The target is a bacterial ferritin-like domain-containing protein.

Target sequence: MKTLEDLFEHQIKDLYSAEDQLVKALPKMAQKAKTEKLKNAIEKHLEQTKEHRNRIEKICDELDIKPQGEKCLAMKGLLEEAEHFMKDDMDDDVLDAGIIAEAQRIEHYEISAYGTATRFAKELGHGDIASTLHSTLTEEYEADESLTEIAESRVNEKAKSNAD

Starting minibinder sequence: GPETPEEREMREFLELMLEFLRKARAEGDPQFARDLVMEVLFEVAGYVANGGDSEAVRNLTAEILTTYADFLAEQAAAAQ

The two are predicted to dock like this:
Amino acid sequence: MKTLEDLFEHQIKDLYSAEDQLVKALPKMAQKAKTEKLKNAIEKHLEQTKEHRNRIEKICDELDIKPQGEKCLAMKGLLEEAEHFMKDDMDDDVLDAGIIAEAQRIEHYEISAYGTATRFAKELGHGDIASTLHSTLTEEYEADESLTEIAESRVNEKAKSNAD
Amino acid sequence: GPETPEEREMREFLELMLEFLRKARAEGDPQFARDLVMEVLFEVAGYVANGGDSEAVRNLTAEILTTYADFLAEQAAAAQ
């Protein structure tokens, strides 16, 4: 890996792997979520994630890149941590708070990954690709904000007040 | 001993990321610098979690974090 072109291709393949892993994991996270609001947020994000993966496929087609490559180790680790957490027996409000925390860690990974990929696409003169990546970045920020709102609402207050 | 392909790939990735971090610092672009450093931290964490162990990777990661810390100090001083 010696050039920005090499680095950008690496980032695109890494993002494809990350999105593909997340599409496969989000149904279980939605199933485990206890509140309807959190379940609906995760299901909405699942549909967005499928679209984000499709956008990467289109970018790969335009650049003559095969989207498959090495597995994204960062997303693999994040999803393994989330799965380990969800296996434990715990209070419903505590489970939802933990699912939100794990989902937000995933969102912050995606925010940094799409932020760098967008800038790399601009540096390479791929204006339309940069716009596509920026759209996904905006949607990842919005997903994170939605999770923050849920976390600051009654879900976290219920986890604290269950001691009543 | 000889560098494995996985070690070379990570080292070359970090070398390019450091180059762009220095560019972000020179441009005074803290959002880009933050994104670069976050991406580095996630990728290195994944590398280490899957058994990666390289002196070059450790040294480059340390230089990236030092460069970012210096940039943040510059940003704080400029805000005075």
């Amino acid at each position: 890996m010696k050039t920005l072109e090499d680095l950008f291709e690496h980032q695109i393949k890494d993002l494809y792997s990350a999105e593909d892993q997340l599409v496969k994991a989000l149904p279980k996270m939605a199933q485990k979520a206890k509140t309807e609001k959190l379940k609906n947020a995760i299901e909405k994000h699942l549909e967005q994630t499928k679209e984000h993966r499709n956008r990467i496929e289109k970018i790969c087609d335009e650049l003559d890149i095969k989207p498959q490559g090495e597995k994204c180790l960062a997303m693999k680790g994040l999803l393994e941590e989330a799965e380990h957490f969800m296996k434990d027996d715990m209070d419903d409000d505590v489970l939802d708070a933990g699912i939100i925390a794990e989902a937000q860690r995933i969102e912050h990974y995606e925010i940094s990954a799409y932020g760098t990929a967008t800038r790399f696409a601009k540096e390479l003169g791929h204006g339309d690709i940069a716009s596509t990546l920026h759209s996904t970045l905006t949607e990842e920020y919005e997903a994170d904000e939605s999770l923050t709102e849920i976390a600051e609402s009654r879900v976290n207050e219920k986890a604290k007040s269950n001691a009543d | 001993g000889p560098e494995t392909p996985e070690e070379r790939e990570m080292r070359e990735f970090l070398e390019l990321m450091l180059e762009f971090l220095r560019k972000a610092r020179a441009e005074g672009d803290p959002q880009f610098a933050r994104d670069l450093v976050m991406e580095v931290l996630f990728e290195v964490a994944g590398y280490v979690a899957n058994g990666g162990d390289s002196e070059a990777v450790r040294n480059l990661t340390a230089e990236i974090l030092t460069t970012y810390a210096d940039f943040l100090a510059e940003q704080a001083a400029a805000a005075q």

All the structures and binding outcomes here are computed predictions, and none has been measured.

Problem: Does a binder with glutamine in place of Met38, on its second helix, bind better or worse than the starting design?

Solution: Worse; predicted binding drops. Met38 only grazes the target's Ser112, and the glutamine design yields no reliable bound structure, so the contacts don't explain the loss. The starting design remains the current lead.

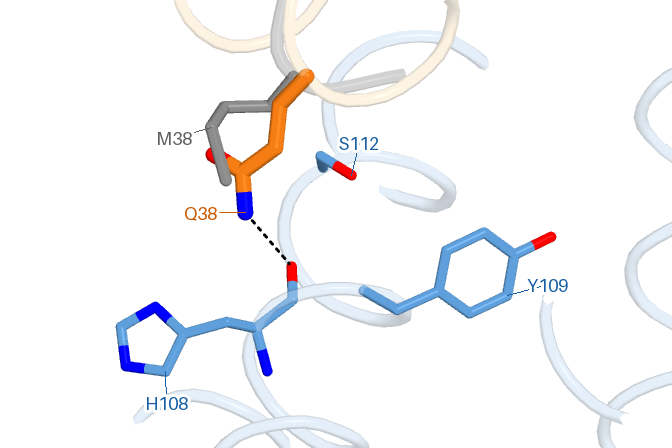
Glutamine (orange) in place of Met38 (gray), with the target's His108, Tyr109 and Ser112 in blue. Each close-up shows one of several predicted models, with close polar atoms joined by dashes; the text counts only contacts that most of the models share.

Problem: Does the binder retain less affinity with asparagine in place of Glu39, also on helix 2?

Solution: No, it is predicted to hold more. Glu39 hydrogen-bonds to the target's Gln11 and rests against Ala113, but sits near the negatively charged Asp14. Neutral Asn39 instead meets the target's Ser112 and hydrogen-bonds to Thr116, so relief from repulsion plausibly helps. This design becomes the current lead.

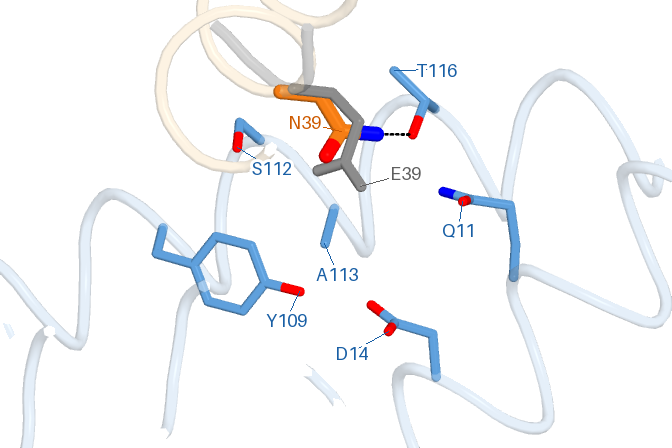
Asparagine in place of Glu39, with target residues Gln11, Asp14, Ser112 and Thr116.

Problem: Is tryptophan in place of Met17, on the binder's first helix, likely to hurt the interaction?

Solution: Yes, it is expected to hurt badly. Met17 lies against the target's Phe120, while the tryptophan design cannot be placed on the target with confidence. The rigid ring may be too bulky for a spot that suits flexible methionine.

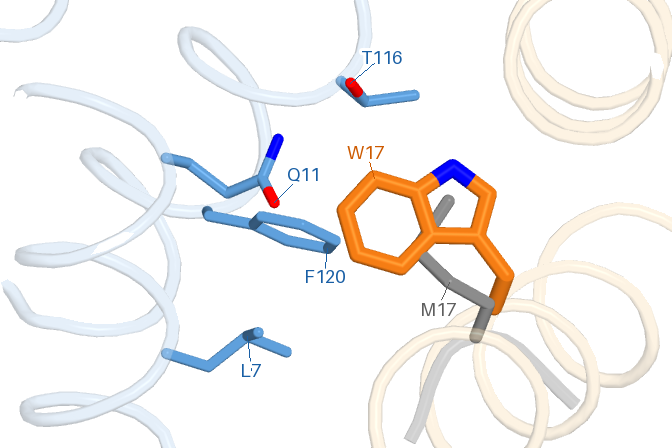
Tryptophan in place of Met17, with target residues Leu7, Thr116 and Phe120.

Problem: With glutamine in place of Phe20 on helix 1, does the binder do better or worse than the current lead?

Solution: Far better; modelled binding improves sharply. Phe20 touches the target's Leu4 and Phe120, and Gln20 keeps only Phe120. However, the binder's Leu16 now reaches target residues Lys2 and Thr3, and its Met17 reaches Leu7. Removing the ring may let these neighbours settle in. The mutation joins Asn39 in the current lead.

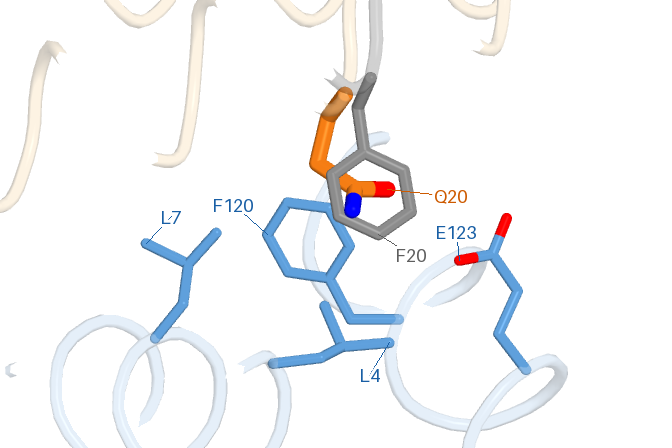
Glutamine in place of Phe20, with target residues Leu4, Leu7 and Phe120.

Problem: Does leucine in place of Phe13, on helix 1, leave the binder with less affinity?

Solution: Yes, much less is predicted. Phe13 nestles against Leu7 and His10 on a target helix, whereas leucine touches only the target's Met1. Being hydrophobic is apparently not enough here.

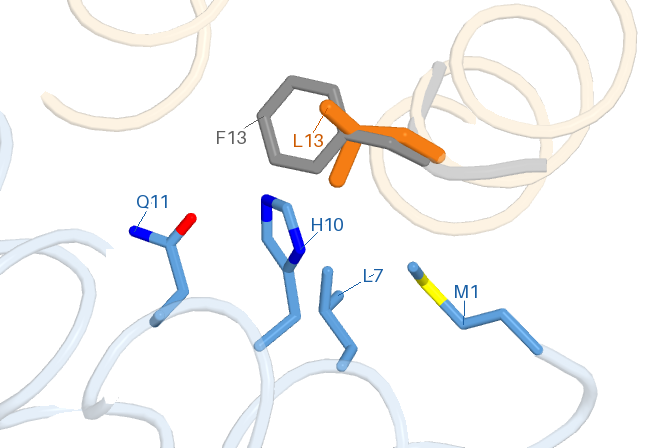
Leucine in place of Phe13, with target residues Met1, Leu7 and His10.

Problem: Would aspartate in place of the binder's Phe13 harm the interaction?

Solution: Yes, the computed harm is large. Aspartate still touches the target's Leu7 and forms a hydrogen bond to His10, but the binder's Glu12 loses its bond to the backbone of target Met1. A small charged group seems a poor substitute for the broad ring.

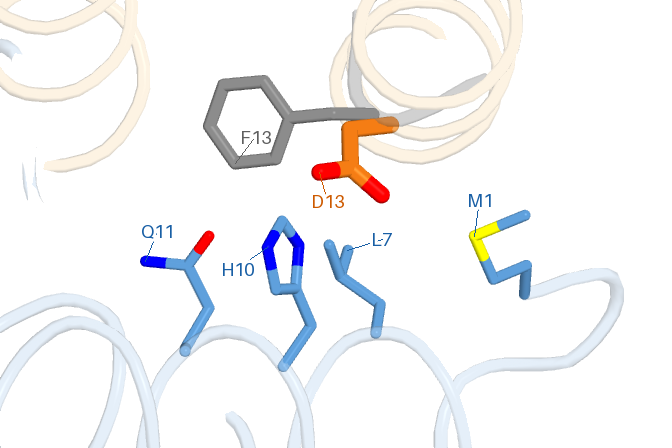
Aspartate in place of Phe13, with target residues Met1, Leu7 and His10.

Problem: Is binding better or worse with tryptophan in place of Gly46, on the binder's helix 2?

Solution: Far worse; predicted binding falls steeply. Glycine just brushes the target's Leu73 and Ala74, while tryptophan presses on both and on Gly77. Elsewhere, the binder's Met17 parts from target Phe120, suggesting that the added bulk shifts the whole binder.

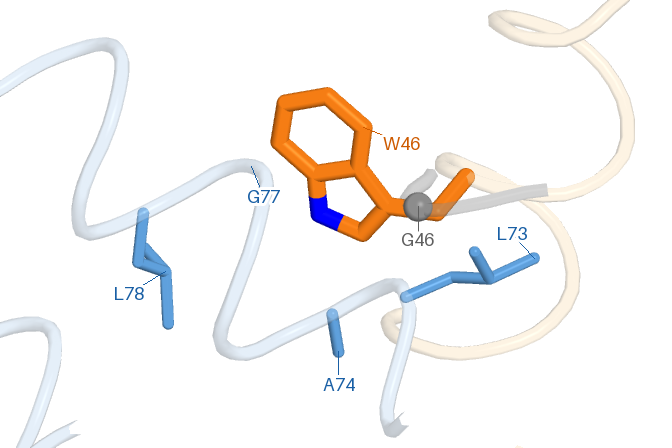
Tryptophan in place of Gly46, with target residues Leu73, Ala74 and Gly77.

Problem: Does the binder lose affinity with histidine in place of Glu9, on helix 1?

Solution: No, modelled affinity stays about the same. Glu9 hydrogen-bonds to the target's His10 but lies near the like-charged Glu70. Histidine hydrogen-bonds to both, yet the tidier chemistry brings no clear gain, and the current lead keeps Glu9.

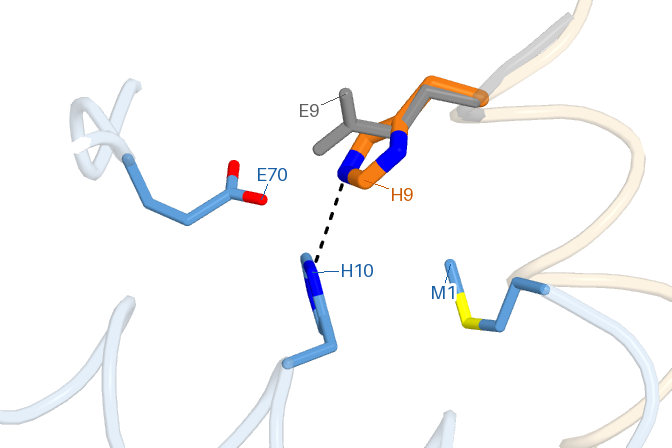
Histidine in place of Glu9, with target residues His10 and Glu70.

Problem: Is valine in place of Phe42, on the binder's helix 2, likely to weaken the interaction?

Solution: Yes, it is predicted to weaken it greatly. Phe42 fits against the target's Leu78, His108 and Tyr109. Valine keeps Tyr109 and picks up Ala74, but seems too short to span the patch that the ring covers.

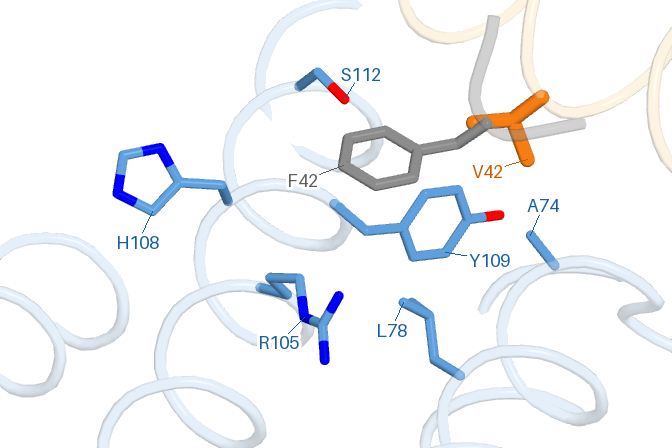
Valine in place of Phe42, with target residues Ala74, Leu78, His108 and Tyr109.

Problem: Does tyrosine in place of Leu16, on helix 1, make the binder better or worse?

Solution: Much worse; computed binding drops heavily. Leu16 sits among the target's Met1, Lys2, Thr3 and Leu7, and tyrosine holds only Lys2 and Leu7. The longer, polar-tipped ring probably fits poorly where the target's opening loop meets its helix.

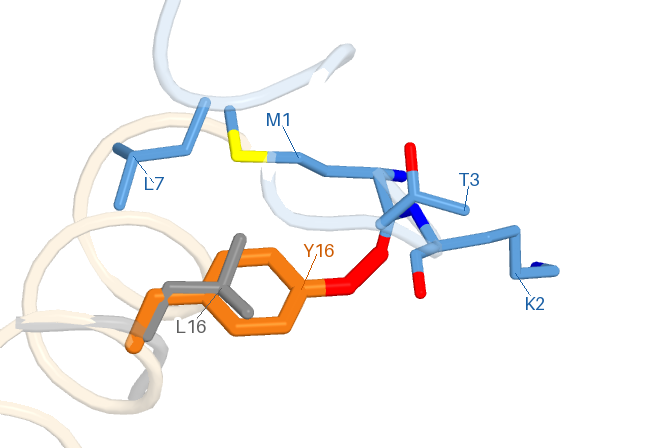
Tyrosine in place of Leu16, with target residues Met1, Lys2, Thr3 and Leu7.

Problem: Does a binder with lysine in place of Leu36, on helix 2, retain less affinity than the current lead?

Solution: Yes, it is expected to retain far less. Leu36 leans on the target's Thr116 and Phe120, and no trustworthy complex emerges with lysine. A likely reason is the cost of burying a charge against this largely nonpolar surface.

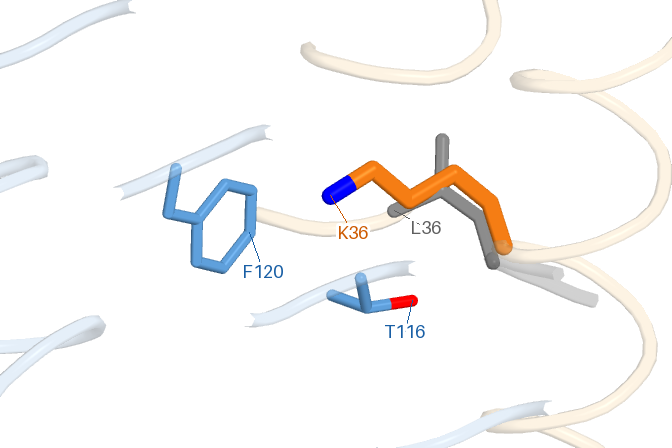
Lysine in place of Leu36, with target residues Thr116 and Phe120.

Problem: Could asparagine in place of the binder's Phe13 hurt the interaction?

Solution: Yes, the predicted damage is severe. Asparagine preserves contact with the target's Leu7 and His10 and even adds hydrogen bonds to Lys2 and His10. With leucine and aspartate also faring badly, the size and shape of the aromatic ring appear to be what matters.

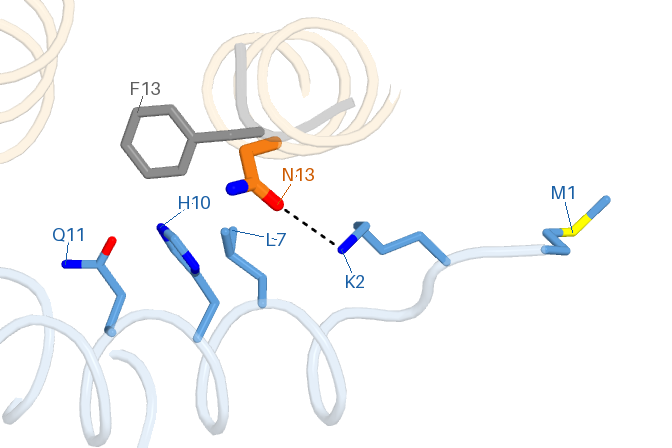
Asparagine in place of Phe13, with target residues Lys2, Leu7 and His10.

Problem: Does methionine in place of the binder's Gly46 give better or worse binding?

Solution: Far worse, according to the prediction. Methionine makes fuller contact than glycine with the target's Leu73 and Ala74, but the binder's Met17 again leaves target Phe120. Even a flexible side chain may need more room than this position offers.

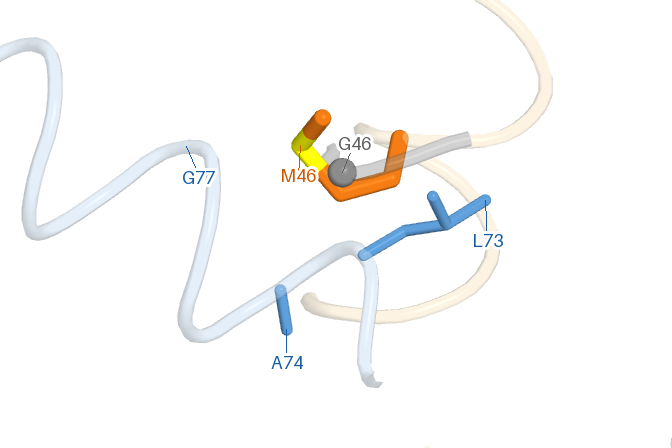
Methionine in place of Gly46, with target residues Leu73, Ala74 and Gly77.

Problem: Is affinity lower with lysine in place of the binder's Glu9?

Solution: No, computed affinity is about level. Lysine gives up the hydrogen bond to the target's His10 and turns the repulsion with Glu70 into a salt bridge. These effects may cancel, or the position may simply contribute little. Glu9 stays.

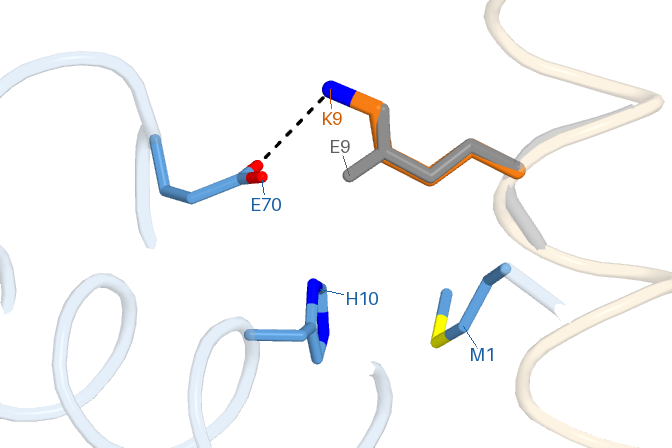
Lysine in place of Glu9, with target residues His10 and Glu70.

Problem: Is serine in place of Asn50, on the binder's helix 2, likely to do harm?

Solution: No, the modelled interaction stays much the same. Asn50 touches the target's Leu73 and hydrogen-bonds to Lys76, while serine keeps only Leu73. That bond seems to be worth little, and the current lead is unchanged.

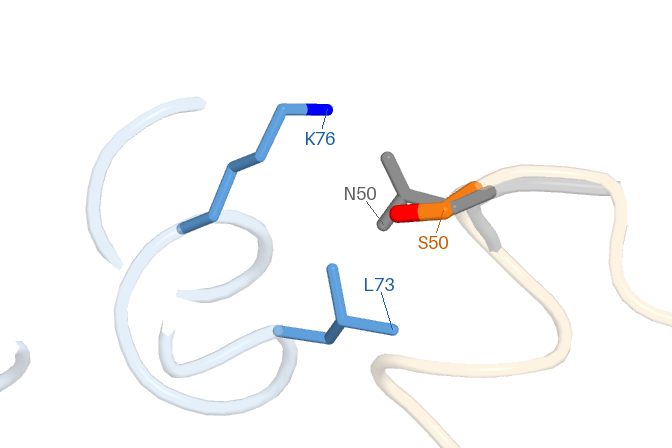
Serine in place of Asn50, with target residues Leu73 and Lys76.

Problem: With arginine in place of Ala49 on helix 2, does the binder hold the target better or worse?

Solution: Better; predicted binding improves. Alanine makes no lasting contact with the target. Arginine reaches across to the target's Gly77 and forms salt bridges with Glu80 and Glu81, so its length and positive charge probably suit this acidic stretch of helix. The mutation is carried into the current lead.

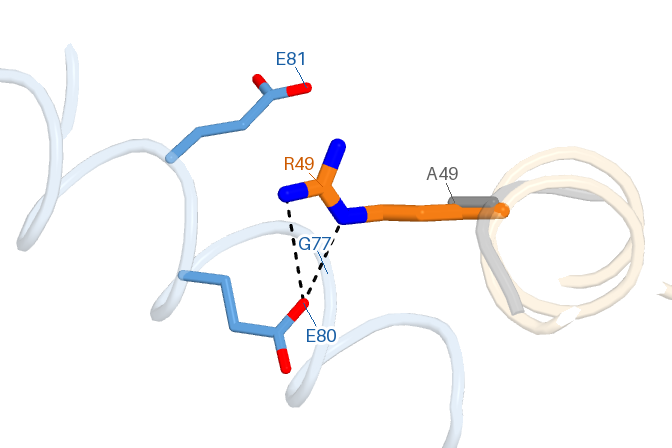
Arginine in place of Ala49, with target residues Gly77, Glu80 and Glu81.

Problem: Does the binder keep less affinity with methionine in place of Phe42?

Solution: Yes, it is predicted to keep less. Methionine preserves the ring's contacts with the target's Leu78 and Tyr109 but, like valine, loses His108. A flat aromatic face seems to fill this patch more completely, and Phe42 stays.

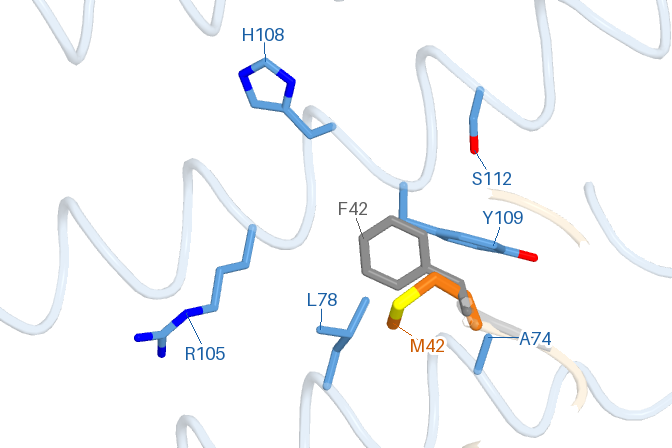
Methionine in place of Phe42, with target residues Leu78, His108 and Tyr109.

The best design overall has glutamine in place of Phe20, asparagine in place of Glu39 and arginine in place of Ala49. It is predicted to bind far better than the starting design, and its interface is modelled with confidence.

Final sequence: GPETPEEREMREFLELMLEQLRKARAEGDPQFARDLVMNVLFEVAGYVRNGGDSEAVRNLTAEILTTYADFLAEQAAAAQ

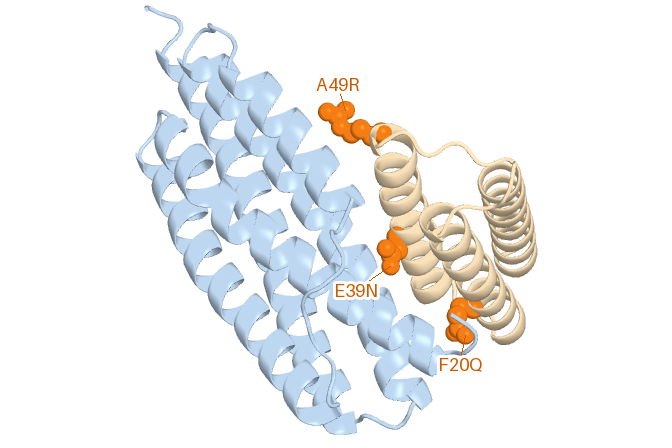
The final complex, with the target in pale blue, the binder in pale orange and the side chains that differ from the start as orange spheres.

So what does this target want from a binder? The predictions favor a closely fitted hydrophobic core. On the binder's helix 1, that means aromatic Phe13 against the target's Leu7 and His10, Leu16 beside the target's opening loop, and flexible Met17 against its Leu7 and Phe120. On helix 2, it means nonpolar Leu36 against the target's Thr116 and Phe120, and aromatic Phe42 against its Leu78, His108 and Tyr109. The binder's Met38 is also preferred to glutamine, for reasons the contacts leave open.

Around that core, the predictions favor glutamine over phenylalanine at binder position 20, neutral asparagine over glutamate at 39, and arginine at 49 to meet the target's Glu80 and Glu81. Binder positions 9 and 50 tolerate the mutations tried. The things to avoid in the binder are replacing the rings at 13 and 42, putting large aromatics at 16 or 17, placing a charge at 36, and adding bulk at Gly46, where extra contact comes with much weaker predicted binding.